The target is H0018, a protein from bacteriophage VT1-Sakai, possibly represented here by a single domain. The site combines its N-terminal loop with neighboring strands, and the binder is a 119-residue nanobody. All structures here are modeled, so every effect on binding is a prediction.

Target sequence: MANPNILNVTSIIGNSLTVAVGTSATQLASNAASSGKVFKINSILIANIDGTSAADVTVNIYSAAALGGTGLAIASTISVPADASLIVTDKTTSFYLLENQSIGAIAGTASDLVATISFEEIT

Starting nanobody: QVQLVESGGGLVQAGGSLRLSCAASGITSDDYAYGWYRQAPGKERELVAGIFEKIGYTYYADSVKGRFTISRDNAKNTVYLQMNSLKPEDTAVYYCAALDFGDSYRLYWGQGTQVTVSS

Predicted complex (target, then binder):
């Protein structure tokens, strides 16, 4: 891992995005190899926008950028009830995504789940 | 209130060793990164060593690699700088700093401790 000088931070860029979660892994964030950055992941919210059926979600942290390498779950096959939201992580459980790591979400059912992620890119 | 109090500075002969301590208070989480900076007369303050245990980060300036070691005792909220094989060019005021990565990104400073290395 490159050694960013995190005690001499020159840039903090906030990011927030909302994406539909597919049945194949959907990228929420990717910290490129050799980016010189640390991402602070502040929240991941999964909303079930289907009004009648629960849907399962899995959220993985991957050992490489762009959903590469091995994914290990921080949420595994969690049922999100109809019209409900799941908080996968929030500010009190925030974590850091280092160089050459990524986060992805996988839905058990197409078109039911929307993910929102908020994070900061720190250089 | 985050407060940082350095100790352990003094006069030492070249080739000698010194350990600086930084007692930190008001730290409310494990999301702080800690560092030692130094400033010699007429020079800009420079980062010498840094540590952020939560992500396994350590940093050393090239001029001190292999000679200086940063460490932290979590139970005591104390950051140490072990300085070995000291050289006259290491003479400076050494400052402890803490960066709040969890919330404010605010950088807090100690008052500094003088290190003087005689030849």
């Amino acid at each position: 891992m490159a050694n960013p000088n995190i005690l001499n931070v020159t840039s903090i860029i906030g990011n927030s995005l909302t994406v539909a979660v597919g049945t194949s892994a959907t990228q929420l964030a990717s910290n490129a190899a050799s980016s010189g950055k640390v991402f602070k992941i502040n929240s991941i919210l999964i909303a079930n926008i289907d009004g009648t059926s629960a849907a399962d979600v899995t959220v993985n942290i991957y050992s490489a950028a762009a959903l590469g390498g091995t994914g290990l779950a921080i949420a595994s096959t969690i049922s999100v009830p109809a019209d409900a939201s799941l908080i996968v992580t929030d500010k009190t459980t925030s974590f850091y995504l280092l160089e050459n790591q990524s986060i992805g979400a996988i839905a058990g059912t197409a078109s039911d789940l929307v993910a929102t992620i908020s994070f900061e890119e720190i250089t | 209130q985050v407060q940082l109090v350095e100790s352990g500075g003094g006069l030492v002969q070249a080739g000698g060793s010194l350990r600086l301590s930084c007692a930190a208070s008001g730290i409310t989480s494990d999301d702080y990164a800690y560092g030692w900076y130094r400033q010699a007369p007429g020079k800009e303050r420079e980062l010498v060593a840094g540590i952020f245990e939560k992500i396994g980060y350590t940093y050393y300036a090239d001029s001190v690699k292999g000679r200086f070691t940063i460490s932290r005792d979590n139970a005591k909220n104390t950051v140490y700088l072990q300085m070995n094989s000291l050289k006259p060019e290491d003479t400076a005021v050494y400052y402890c700093a803490a960066l709040d990565f969890g919330d404010s990104y605010r950088l807090y400073w100690g008052q500094g401790t003088q290190v003087t290395v005689s030849s």

Numbering runs sequentially along each chain, without an antibody scheme. Residues belong to the nanobody unless identified as the target's.

The first step is I51P in CDR2, where the isoleucine only grazes target L7. The variant is predicted to bind worse, and the model cannot place it reliably. Proline removes a backbone NH and may distort the strand leading into the loop.

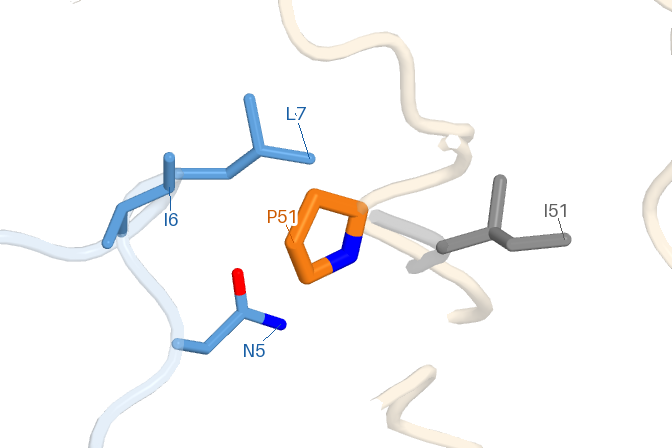
I51P near target N5, I6 and L7, with the old side chain gray, the new one orange and target residues blue. In every panel, a dashed line is a polar contact in that particular model; some don't hold up in repeat predictions, and the text doesn't count them.

Y57K/L99I/F101S changes CDR2 and CDR3 together. Y57 hydrogen-bonds to the backbone of target P4 and lies against target P4 and I6, L99 touches target L7, and F101 meets target I6, Y96 and I122. The calculation disfavors the combination and finds no dependable pose. Losing two aromatic rings may matter, though no swap can be singled out.

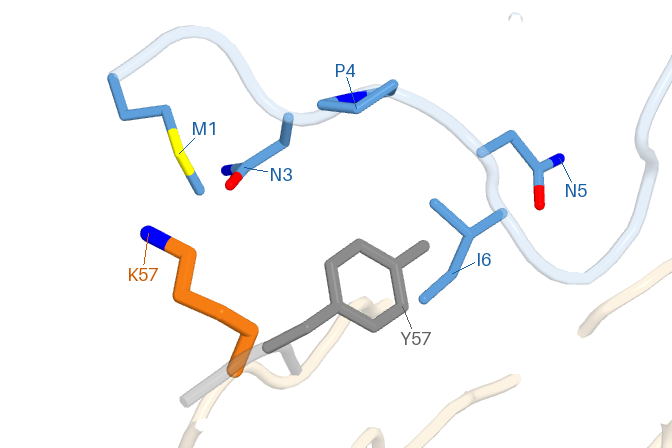
Y57K, laid onto the earlier pose, near target N3, P4 and I6.

L99Y/F101Q/Y105W replaces the same two CDR3 residues along with Y105, which rests on target I12, E120 and I122 and hydrogen-bonds to that glutamate. By the model, this design is less likely to bind. Its placement is uncertain, so the cause could lie with any of the three.

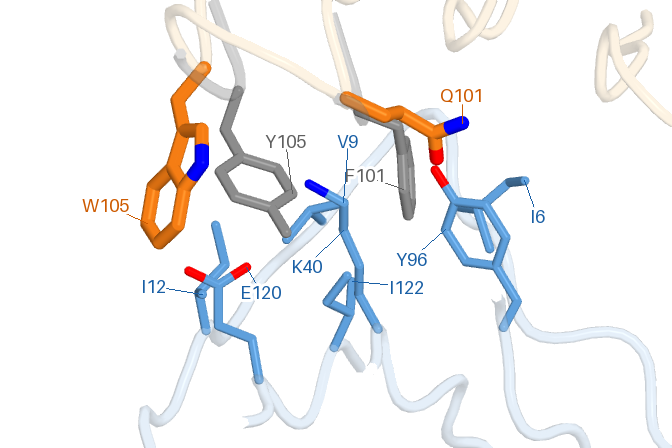
Y105W and F101Q, laid onto the earlier pose, near target I6, I12, Y96, E120 and I122.

In F52N/T58P/F101V, both phenylalanines start against target I6 and Y96, while T58 has no lasting contact. The set is expected to reduce affinity, and no clear binding mode emerges. Smaller side chains may leave the hydrophobic patch uncovered, or the proline may disturb CDR2.

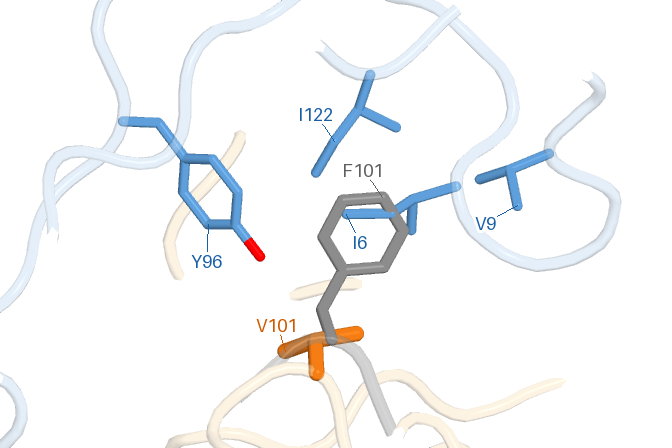
F101V near target I6, V9, Y96 and I122.

F101W alone changes the ring that sits among target I6, Y96 and I122. It is predicted to bind far better and becomes the best design so far. Tryptophan keeps those contacts, reaches target V9 and V38, and hydrogen-bonds to the backbone of target I6. Its own backbone bonds to target K40, and L99 now touches target V9. The indole probably fills the patch more fully while supplying an NH donor that phenylalanine lacks.

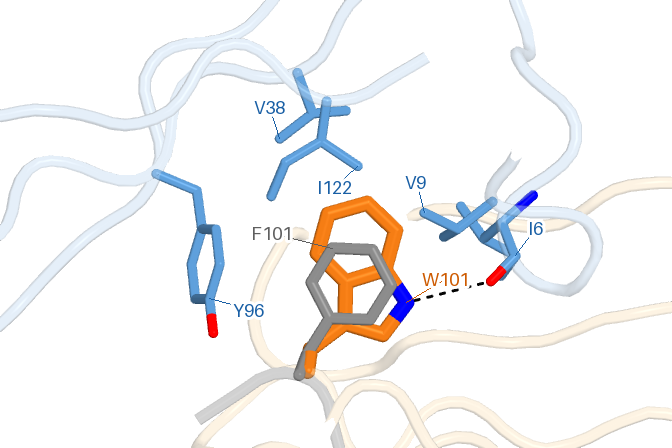
F101W among target I6, V9, V38, Y96 and I122.

On that background, S104D alters a CDR3 serine with no steady hold on the target. Predicted binding is about the same, and the swap is not kept. The aspartate also stays out of the interface, which likely explains the indifference.

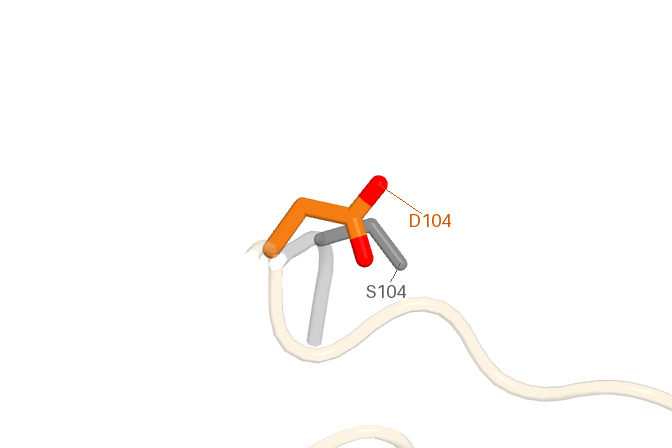
S104D, with no target residue close enough to draw.

Y105Q replaces the tyrosine that covers target I12 and I122 and bonds to target E120. The calculation strongly disfavors it. Glutamine retains only the contact with target I12, suggesting that polarity cannot substitute for the tyrosine's reach and hydrophobic surface.

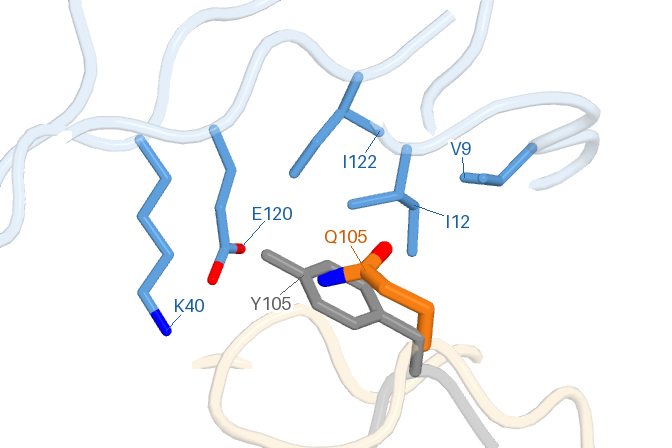
Y105Q near target I12, E120 and I122.

S29D/G56D/W101L pairs swaps at two noncontacting positions, in CDR1 and CDR2, with one at the tryptophan lying between target I6, V38, Y96 and I122. The design is much less likely to bind, by the model, and has no settled pose. Removal of the indole is a plausible cause, but the added charges and lost glycine may contribute.

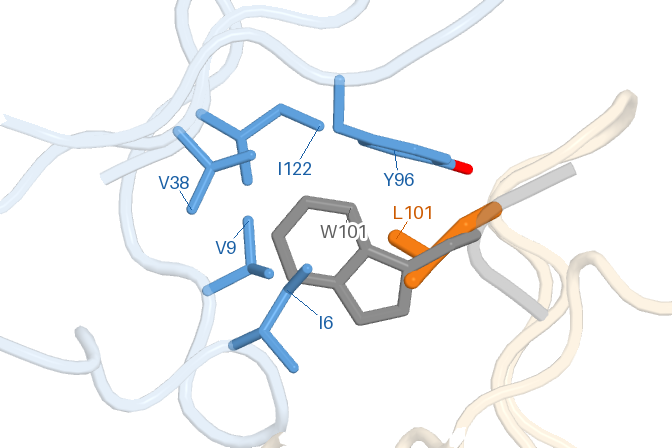
W101L near target I6, V38, Y96 and I122.

D31E/Y57R/Y105T touches every CDR. D31 hydrogen-bonds to target Y96, Y57 lies along target N3, P4 and I6, and Y105 bonds to target E120. A large drop in affinity is expected. With no trustworthy pose and several contacts changed at once, the loss cannot be apportioned.

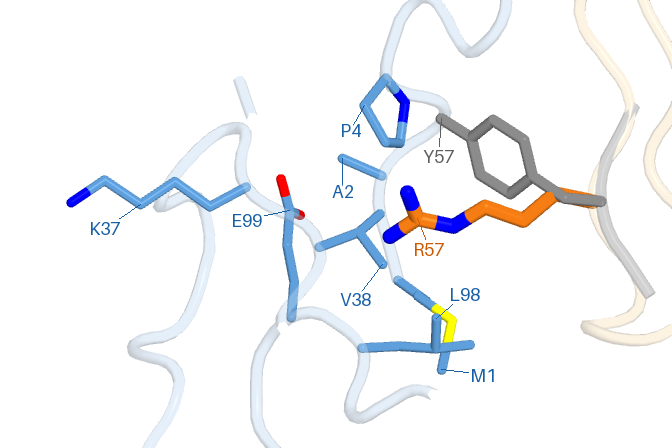
Y57R, laid onto the earlier pose, near target M1, P4, V38, L98 and E99.

Next is I55T/A97K/Y105T. I55 in CDR2 rests on target Y96 and L98, A97 at the base of CDR3 brushes target L7, and Y105 covers target I12 and I122. This variant is predicted to bind far worse and cannot be positioned with confidence. The threonines offer less nonpolar surface, and lysine may be too long for the alanine's space, but these remain guesses.

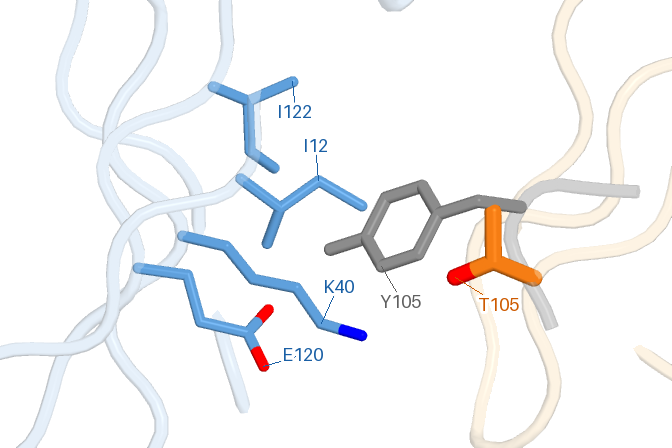
Y105T, laid onto the earlier pose, near target I12, K40, E120 and I122.

Y34L changes a CDR1 residue in marginal contact with target L7. The calculation has no real preference, so the tyrosine stays. Leucine is equally peripheral, and a new contact between framework L47 and target N5 appears to add little.

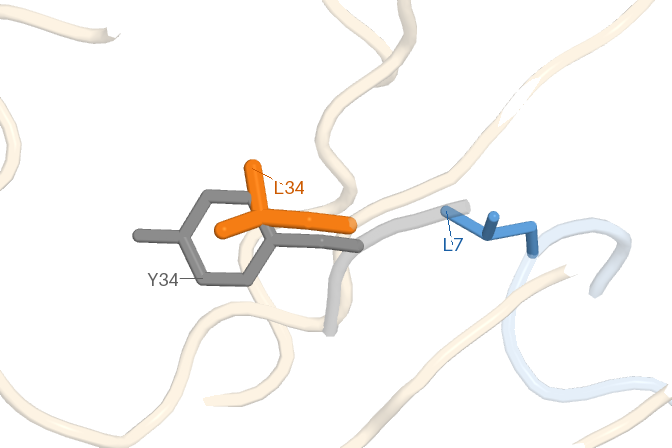
Y34L beside target L7.

L99R swaps the CDR3 leucine that leans on target L7 and V9. It is expected to enhance affinity greatly, making this the best design so far. Arginine keeps both contacts and hydrogen-bonds to the backbone of target L7. Framework Y37 gives up its own bond to that backbone and bonds to target N8, which L47 now also touches, while W101 loses contact with target V9. Arginine probably suits this loop because its aliphatic stem covers nonpolar side chains while its tip reaches an exposed carbonyl.

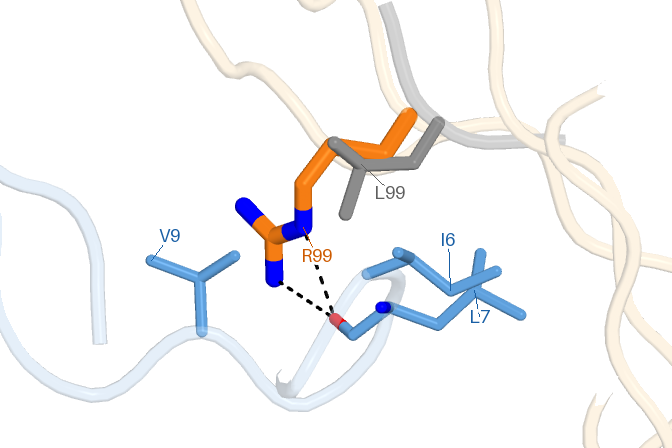
L99R beside target I6, L7 and V9.

With R99 in place, S104D is tried again, the serine still clear of the target. Once more the model finds binding about equally likely, and the swap is set aside. The aspartate gains no partner. Y37 picks up a contact with target L7 and A33 loses one, to little apparent effect.

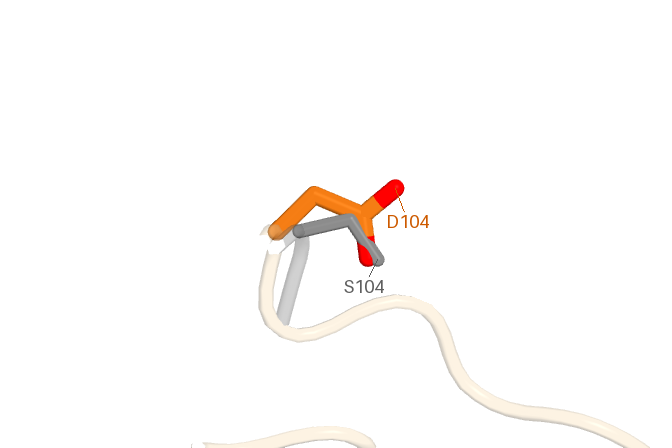
S104D in the R99 design, with no target residue near enough to show.

W101F restores the original residue where tryptophan meets target I6, V38, Y96 and I122. The reversion is predicted to bind worse. Phenylalanine touches target V9 and keeps the backbone bond to target K40, but loses target V38 and the hydrogen bond to target I6. This supports the idea that the indole's size and NH are useful.

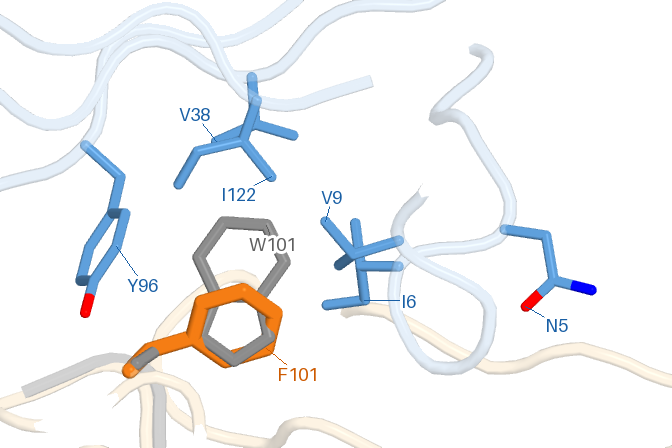
W101F among target I6, V9, V38, Y96 and I122.

Y105L replaces the ring that spans target I12, E120 and I122 and bonds to the glutamate. The swap is disfavored by the calculation. Leucine holds both target isoleucines but loses target E120, and Y37 again gains a contact with target L7 as A33 loses one. Taken with Y105Q, this suggests the position needs both hydrophobic bulk and a donor that reaches the acid.

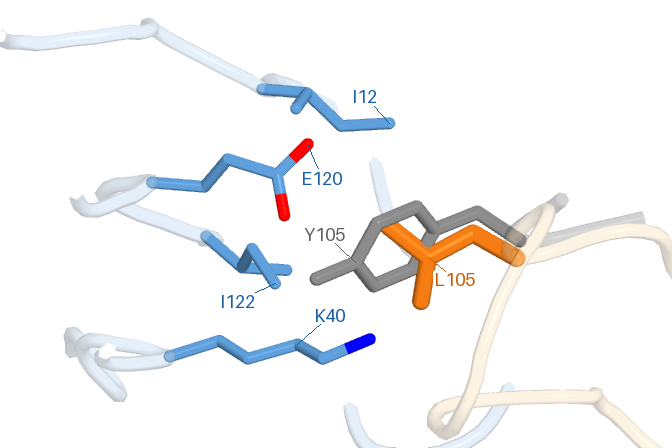
Y105L near target I12, E120 and I122.

D31L changes the CDR1 aspartate that touches and hydrogen-bonds to target Y96. It is expected to reduce affinity sharply. Leucine still touches the tyrosine but cannot accept a hydrogen bond, so the polar pairing seems to be what counts here.

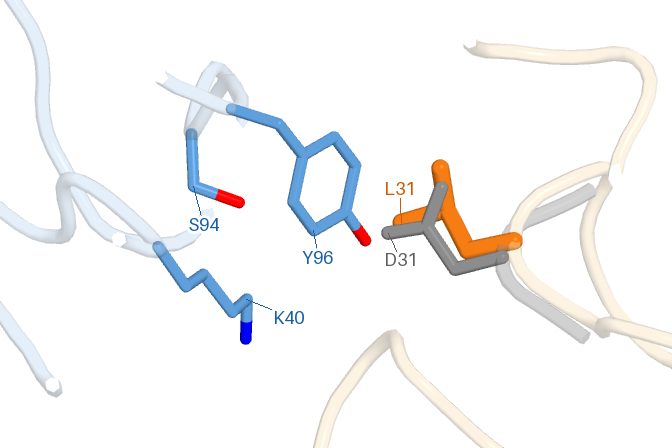
D31L near target K40, S94 and Y96.

S29Y/E53D/S104D changes one residue in each CDR, none in steady contact with the target. The model rates the combination more likely to bind, and it is carried forward as the best design so far. The new residues also stay off the target, so contacts do not explain the gain. S104D was neutral alone, which points toward the other swaps or a joint effect, perhaps on loop shape.

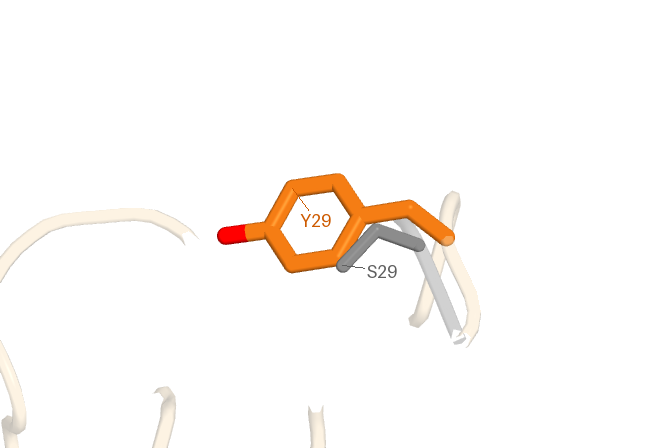
S29Y, with no target residue within drawing range.

I55Y replaces the CDR2 isoleucine resting on target Y96 and L98. The variant is predicted to bind far worse. Tyrosine keeps those contacts and adds target I6 and V38, so the loss is not evident from contacts alone. The ring may crowd a patch that F52 and W101 already occupy.

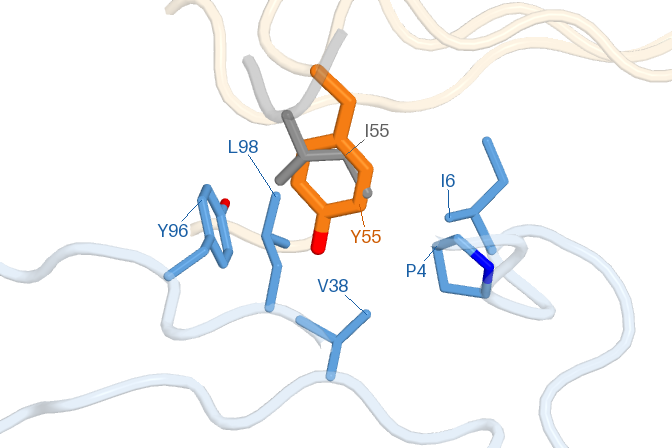
I55Y near target P4, I6, V38, Y96 and L98.

The best design overall carries S29Y/E53D/L99R/F101W/S104D. It is predicted to bind far better than the starting nanobody, and its modeled interface is confident.

Final nanobody: QVQLVESGGGLVQAGGSLRLSCAASGITYDDYAYGWYRQAPGKERELVAGIFDKIGYTYYADSVKGRFTISRDNAKNTVYLQMNSLKPEDTAVYYCAARDWGDDYRLYWGQGTQVTVSS

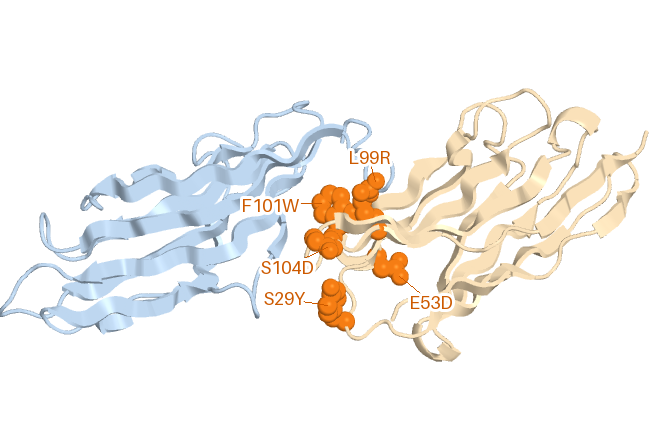
The final complex, with the target pale blue, the binder pale orange and side chains that differ from the start as orange spheres.

The predictions favor a binder that covers this target's hydrophobic patch and hydrogen-bonds to its N-terminal backbone. The clearest preferences are tryptophan at 101, filling the space among target I6, V38, Y96 and I122, and arginine at 99, reaching the backbone of target L7. They also favor tyrosine at 105 to bridge target I12, I122 and E120, aspartate at 31 to pair with target Y96, and a compact hydrophobe such as isoleucine at 55. F52, Y57 and framework Y37 and L47 line the target's N-terminal loop, and the G102 backbone bonds to target K40, though none of these is tested alone.

The calculations argue against smaller residues at 101 or 105, leucine at 31, tyrosine at 55 and proline at 51. Positions 34 and 104 tolerate the swaps tried, and the predicted benefit of Y29, D53 and D104 is established only as a set.